Biochemist: The target is a plasmid stabilization system protein from Cyanophyceae, or possibly one domain of it: MQPDDQVRIINALDTLVKDFTGLDIKSLKGRPELRLRVGKYRVLFIEDKDNQLYVIAAIGSRGDVYK

The binder is a nanobody, numbered sequentially, starting as: QVQLVESGGGLVQAGGSLRLSCAVSGRPSLILATGWFRQAPGKEREFVAGIYVLKGKTYVADSAKGRFTISRDNAKNSVYLQMDSLKPEDTALYYCAALDSVPKNLEDLGRGYAYWGQGTQVTVSS

A model of the two together, with the target as the first chain:
Amino acid sequence: MQPDDQVRIINALDTLVKDFTGLDIKSLKGRPELRLRVGKYRVLFIEDKDNQLYVIAAIGSRGDVYK
Amino acid sequence: QVQLVESGGGLVQAGGSLRLSCAVSGRPSLILATGWFRQAPGKEREFVAGIYVLKGKTYVADSAKGRFTISRDNAKNSVYLQMDSLKPEDTALYYCAALDSVPKNLEDLGRGYAYWGQGTQVTVSS
């Protein structure tokens, strides 16, 4: 993962915590995770409402993240 | 595919209350935002209230602020609009709309490829 891509993902995760509106978020069929798209990368996450946090389940490219 | 069915409309006296329901079926887990819009005869459809799935964040239009409350029941895959202190000006066909993404503003939920119900009539008499 290139350094610029790491920075973009970190910034997107910070935005997710601060203000999730406007991020490219989709639900997934047959899985409980939501998917945040950051360029060519995908972040799979779950909202833990009881602890008021997001749990990151996976980060990777489109082809790799769902394995 | 996602289907939306509104219910709970009817005739009510000014100052009264109604609770609208929007049942989401098909693939309800795909929905990330839901909202209510209304259209009176001869007027443009206008946003009333909306709710994001994430954090349950809501927004209510100024015309309904303090009188209407939107809520979501995950177990029933349903979204509700509690309408109190109703006025004749609230008379309209009320539509539920839903989106499988996270819009920047809930007022824009109904643009693009949102899913729509057929509507439920609310009539408020003087």

How does it sit?

Structural biologist: Binder residues Tyr52, Leu54, Lys55 and Lys57 in CDR2 gather around the target's loop residue Phe20, joined by Val102 from CDR3. Leu32 in CDR1 rests on the target's strand residues Ile25, Lys26 and Leu34. Every structure here, and every gain, loss or tie, is a computational estimate rather than a measurement. This design is our first baseline.

Biochemist: Binder Leu30 makes a backbone hydrogen bond to target Ser27, and Leu54 packs against target Phe20, Leu34 and Glu47. Do Leu30 to Ser and Leu54 to Arg leave binding unchanged?

Structural biologist: No, predicted binding falls sharply, and the mutant has no reliable pose. Arginine may suit that largely hydrophobic patch poorly, though either substitution could contribute.

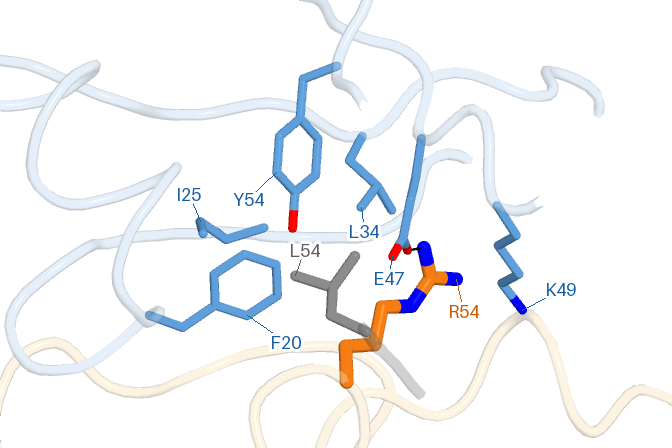
Leu54 to Arg near target Phe20, Leu34 and Glu47, with the old side chain gray, the new orange and target residues blue. Throughout, dashed lines are the polar contacts of just the one model drawn; a bond that most other predictions lack is treated as absent in the text.

Biochemist: What do Tyr52 to Arg and Asp100 to Trp do to affinity? The tyrosine lies against target Phe20 and Thr21, while the aspartate grazes target Ile25, Lys26 and Ser27.

Structural biologist: They greatly reduce it in the model, leaving the placement uncertain. Losing an aromatic partner for Phe20 and an acid near Lys26 could both hurt.

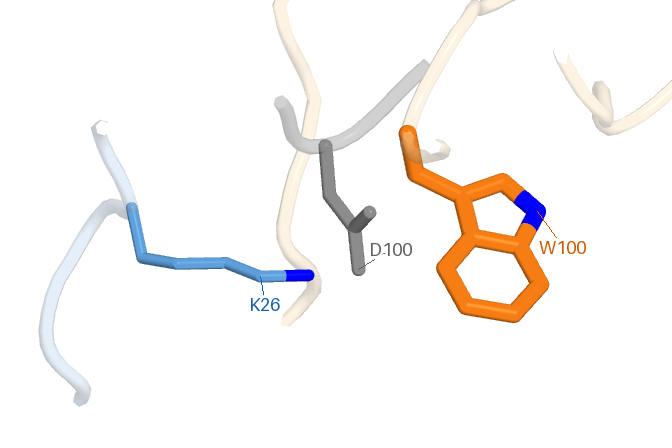
Asp100 to Trp near target Lys26, overlaid on the baseline pose.

Biochemist: Binder Val53, beside Tyr52, brushes target Glu47 and Lys49. What is expected from Tyr52 to Val with Val53 to Ile?

Structural biologist: Probably diminished binding. Val52 keeps target Phe20 but loses Thr21, and Ile53 remains peripheral. Despite new contacts elsewhere, binder Leu54 loses target Leu34. Valine may cover too little of the target loop.

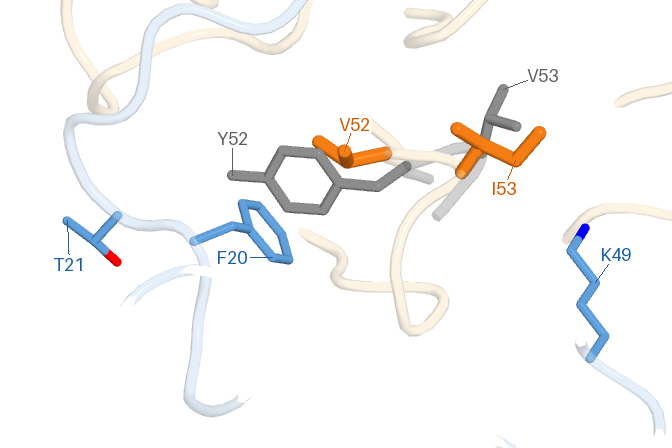
Tyr52 to Val and Val53 to Ile, with target Phe20, Thr21 and Lys49.

Biochemist: Could Asp100 to Trp, near target Lys26, give a tighter hold alongside Lys104 to Asn, whose lysine rests on target Gly22?

Structural biologist: No, a much looser predicted hold, without a trustworthy pose. Tryptophan at 100 now features in two heavy losses, suggesting a poor fit, although it never appears alone.

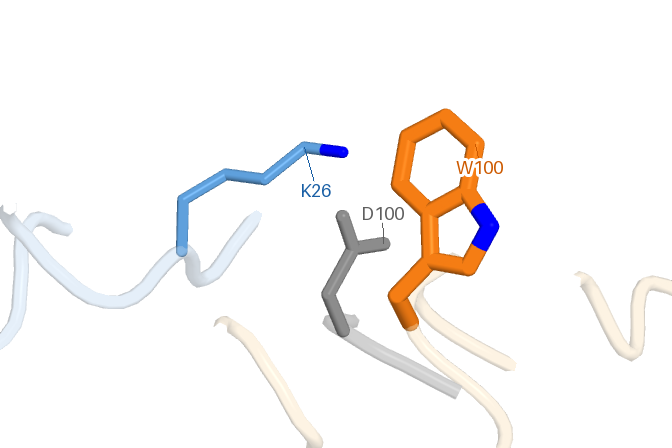
Asp100 to Trp beside target Lys26, superimposed on the baseline pose.

Biochemist: Binder Tyr52 and Leu54 both contact target Phe20. Do Tyr52 to Val and Leu54 to Val leave binding as it is?

Structural biologist: No, computed binding drops steeply, and no dependable arrangement emerges. Valine is hydrophobic but short, so shrinking both probably leaves Phe20 poorly covered.

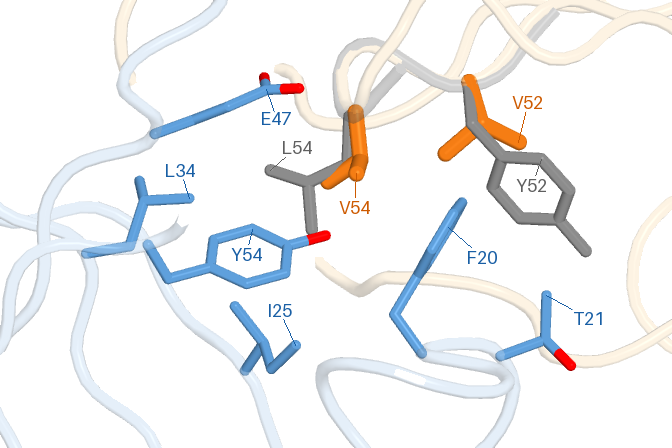
Tyr52 to Val and Leu54 to Val around target Phe20, Thr21 and Leu34, overlaid on the baseline pose.

Biochemist: Binder Ser29 and Asp100 both skim target Ser27. How do Ser29 to Arg and Asp100 to Tyr affect affinity?

Structural biologist: They reduce predicted affinity severely, and the pose is unresolved. Adding bulk and net positive charge near target Lys26 and Lys29 may be unfavorable.

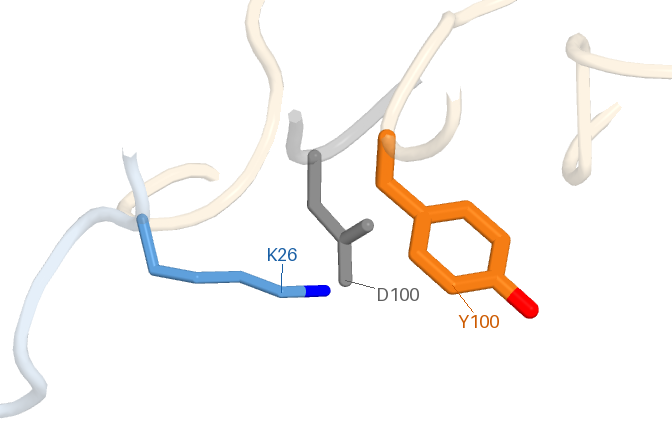
Asp100 to Tyr near target Lys26, placed on the baseline pose.

Biochemist: What should we expect from Leu54 to Arg with Val102 to Ile? Both original residues contact target Phe20, and the valine also meets target Ile25.

Structural biologist: Probably much weaker binding, with no convincing pose. Arginine at 54 is the likelier cause, since it recurs in a large loss, but isoleucine isn't cleared.

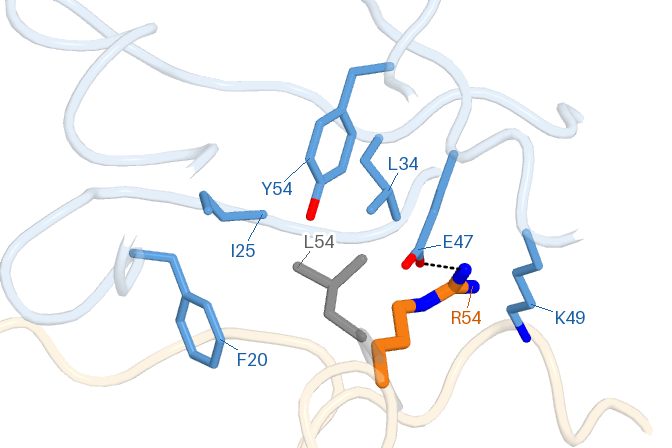
Leu54 to Arg among target Phe20, Ile25, Leu34 and Glu47.

Biochemist: Binder Ser101 just reaches target Ile25. Could Ser101 to Leu tighten the hold, together with Tyr52 to Val over target Phe20 and Thr21?

Structural biologist: No, the modelled hold is far looser and the placement unclear. Val52 retains a pose when paired with Ile53, so leucine at 101 may add a problem, perhaps crowding.

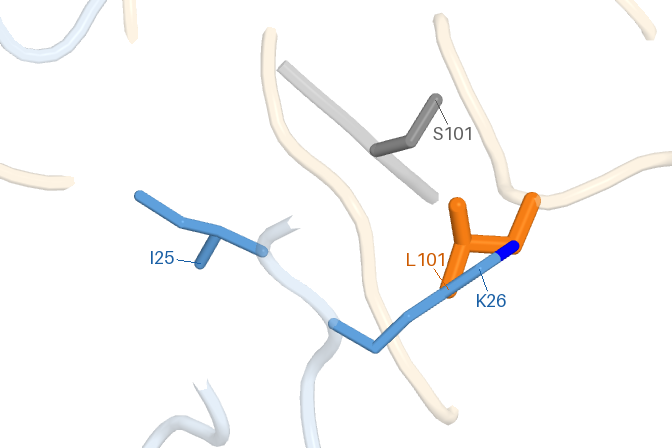
Ser101 to Leu near target Ile25 and Lys26, overlaid on the baseline pose.

Biochemist: Do Asn105 to Arg and Tyr113 to Glu leave binding unchanged? Neither CDR3 residue consistently touches the target.

Structural biologist: No, predicted binding goes up, and this mutant becomes the baseline. The new side chains also lack steady contact, but binder Asp100 gains backbone hydrogen bonding with target Ser27, and Ser101 settles against target Lys26. The effect may be indirect, through CDR3's shape.

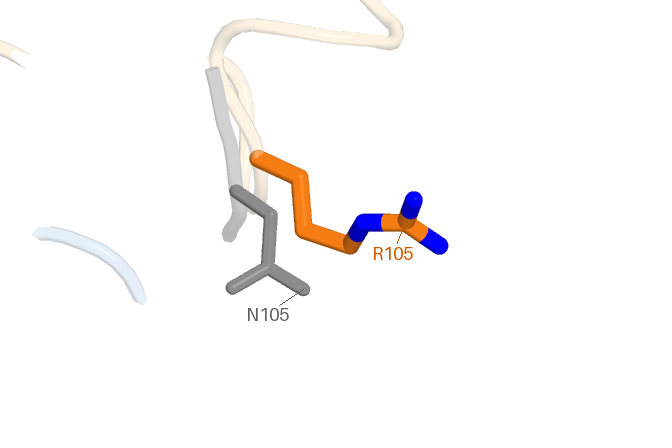
Asn105 to Arg, with no target residue close enough to draw.

Biochemist: CDR1 residues Pro28 and Ile31 have no steady target contact. What do Pro28 to Ala and Ile31 to Val do to affinity?

Structural biologist: They raise it in the prediction, and both join the baseline. Neither engages the target consistently. Binder Ser29 gains a backbone hydrogen bond to target Ser27, which Asp100 and Leu32 release. Binder Val102 gains packing on target Thr21 and a backbone hydrogen bond with Gly22. Perhaps the loops reseat slightly.

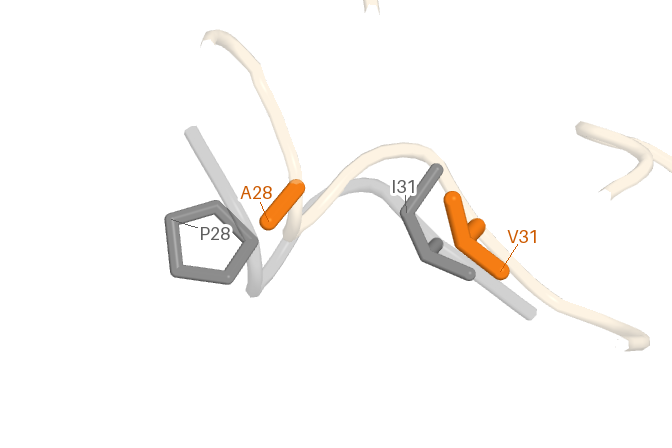
Pro28 to Ala and Ile31 to Val, with no target residue near enough to show.

Biochemist: Binder Leu32 covers target Ile25, Lys26 and Leu34, the last shared with binder Leu54. What is expected of Leu32 to Phe with Leu54 to Pro?

Structural biologist: Probably a large loss of binding, with no credible pose. Phenylalanine could crowd the strands, while proline could distort CDR2 and forfeit leucine's packing.

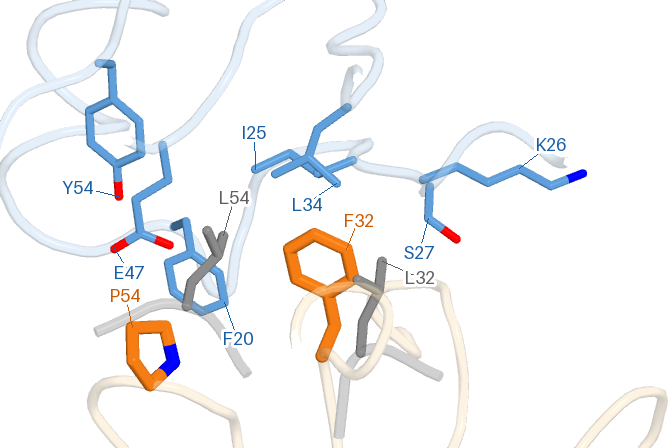
Leu32 to Phe and Leu54 to Pro, with target Phe20, Ile25, Lys26 and Leu34.

Biochemist: Binder Asp100 now forms a salt bridge with target Lys26, and Tyr52 still covers target Phe20 and Thr21. Could Tyr52 to Trp and Asp100 to Glu strengthen the hold?

Structural biologist: No, the computed hold is much looser. Trp52 keeps both contacts, but Glu100 trades the salt bridge for a backbone hydrogen bond to target Ser27. Binder Ser29 and Val102 lose their recent gains, although other contacts form. Keeping aromatic character and charge seems insufficient when both side chains grow.

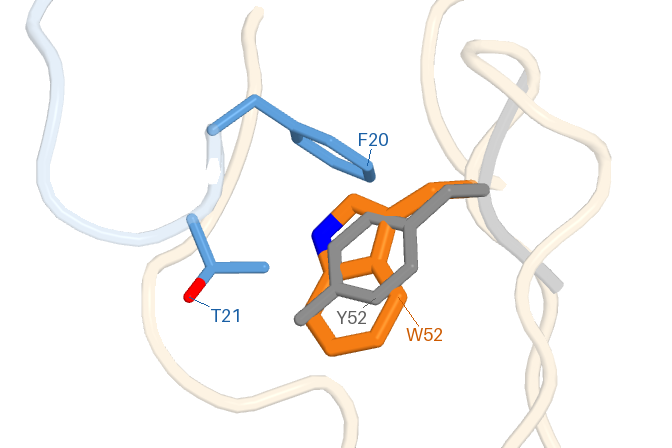
Tyr52 to Trp against target Phe20 and Thr21.

Biochemist: Binder Gly56 has no steady partner, and Ser101 only grazes target Ile25 and Lys26. Do Gly56 to Asp and Ser101 to Gly leave binding unchanged?

Structural biologist: No, predicted binding improves, and both are carried forward. Asp56 forms a salt bridge with target Lys49, while Gly101 just brushes Ile25. The charge pair plausibly helps, despite binder Arg72 now lying near that lysine and a little contact being lost elsewhere. Glycine's flexibility may contribute too.

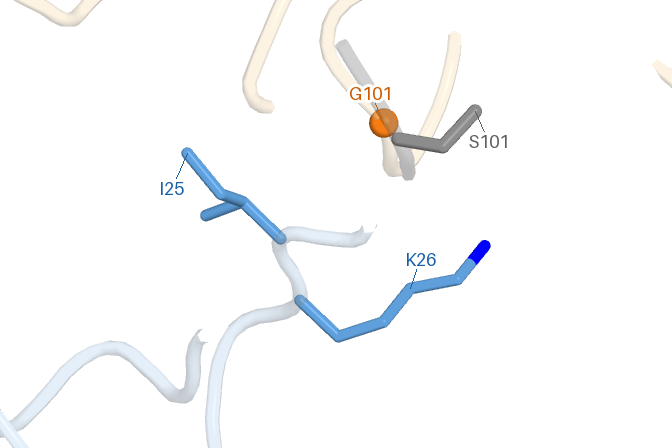
Ser101 to Gly beside target Ile25 and Lys26.

Biochemist: Target Lys49 now has a backbone hydrogen bond with binder Val53, besides the Asp56 bridge. What do Val53 to Leu and Asp56 to Thr do to affinity?

Structural biologist: They lower modelled affinity greatly. Neither new residue keeps steady contact. CDR1 gains some contacts, but binder Lys55 loses its backbone bond to target Glu47, and Asp100 its bridge to target Lys26. Losing the Lys49 attachment may unsettle the wider interface.

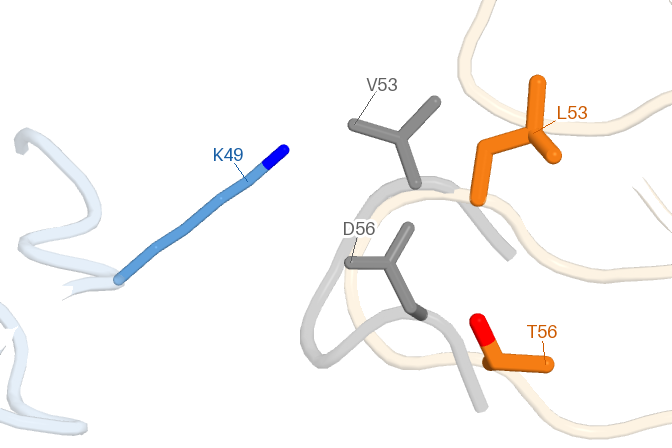
Val53 to Leu and Asp56 to Thr near target Lys49.

Biochemist: What is expected from Leu30 to Ser with Lys55 to Arg? The leucine now only skims target Ser27. The lysine packs against target Phe20 and Tyr54, hydrogen-bonds to Val17's backbone and makes a backbone bond to Glu47.

Structural biologist: Probably unchanged binding, so the baseline stays. Ser30 remains marginal. Arg55 keeps lysine's contacts and adds a hydrogen bond to target Tyr54, while binder Ser29 loses its bond to Ser27. Either long, basic side chain seems to fit.

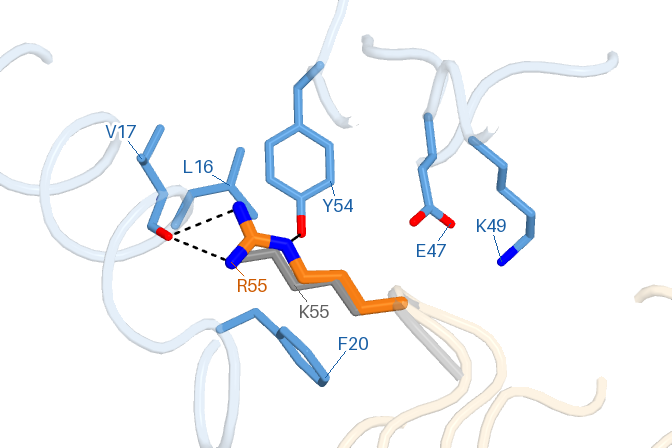
Lys55 to Arg among target Val17, Phe20, Glu47 and Tyr54.

Biochemist: Could Leu30 to Phe, at the edge by target Ser27, and Leu54 to Thr, against target Phe20, Leu34 and Glu47, give a tighter hold?

Structural biologist: No, a far looser one is predicted, with no settled pose. Short, polar threonine probably cannot reproduce leucine's packing, though phenylalanine may share responsibility.

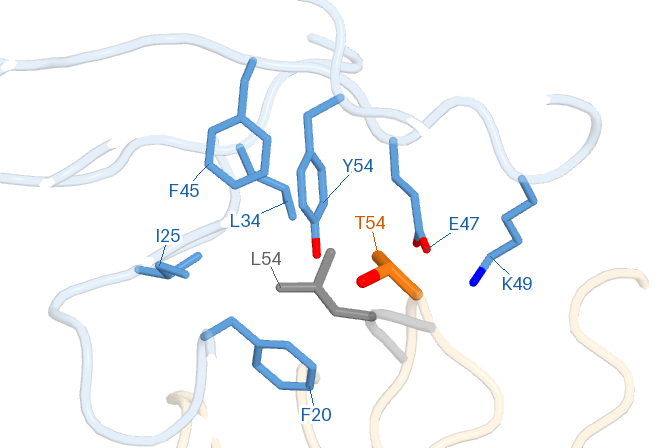
Leu54 to Thr near target Phe20, Leu34 and Glu47, overlaid on the baseline pose.

Biochemist: Which design is best overall?

Structural biologist: The one combining Pro28 to Ala, Ile31 to Val, Gly56 to Asp, Ser101 to Gly, Asn105 to Arg and Tyr113 to Glu. Its interface is confidently modelled, and it is predicted to bind far better than the start: QVQLVESGGGLVQAGGSLRLSCAVSGRASLVLATGWFRQAPGKEREFVAGIYVLKDKTYVADSAKGRFTISRDNAKNSVYLQMDSLKPEDTALYYCAALDGVPKRLEDLGRGEAYWGQGTQVTVSS

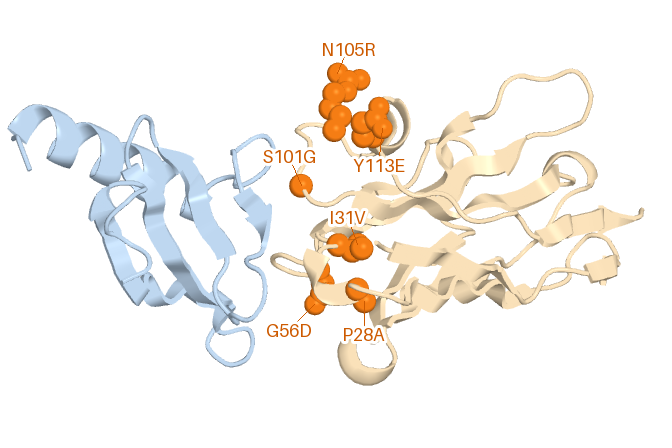
The final complex, with the target pale blue, the binder pale orange and side chains that differ from the start as orange spheres.

Biochemist: What does this target want from a binder?

Structural biologist: The predictions favor hydrophobic cover over target Phe20, Ile25 and Leu34, supplied by binder Leu32, Tyr52, Leu54 and Val102, with lysine or arginine at 55 reaching the target's Val17 backbone. Complementary charges surround this: binder Asp56 meets target Lys49, Asp100 meets Lys26, and Lys57 and Lys104 meet Asp19.

They disfavor replacing binder Tyr52 or Leu54, enlarging Asp100 or giving up Asp56, although substitutions always come in pairs, so individual effects are inferred. The predicted gains come from leaving the central contacts intact and adjusting loop positions that initially touch the target little or not at all.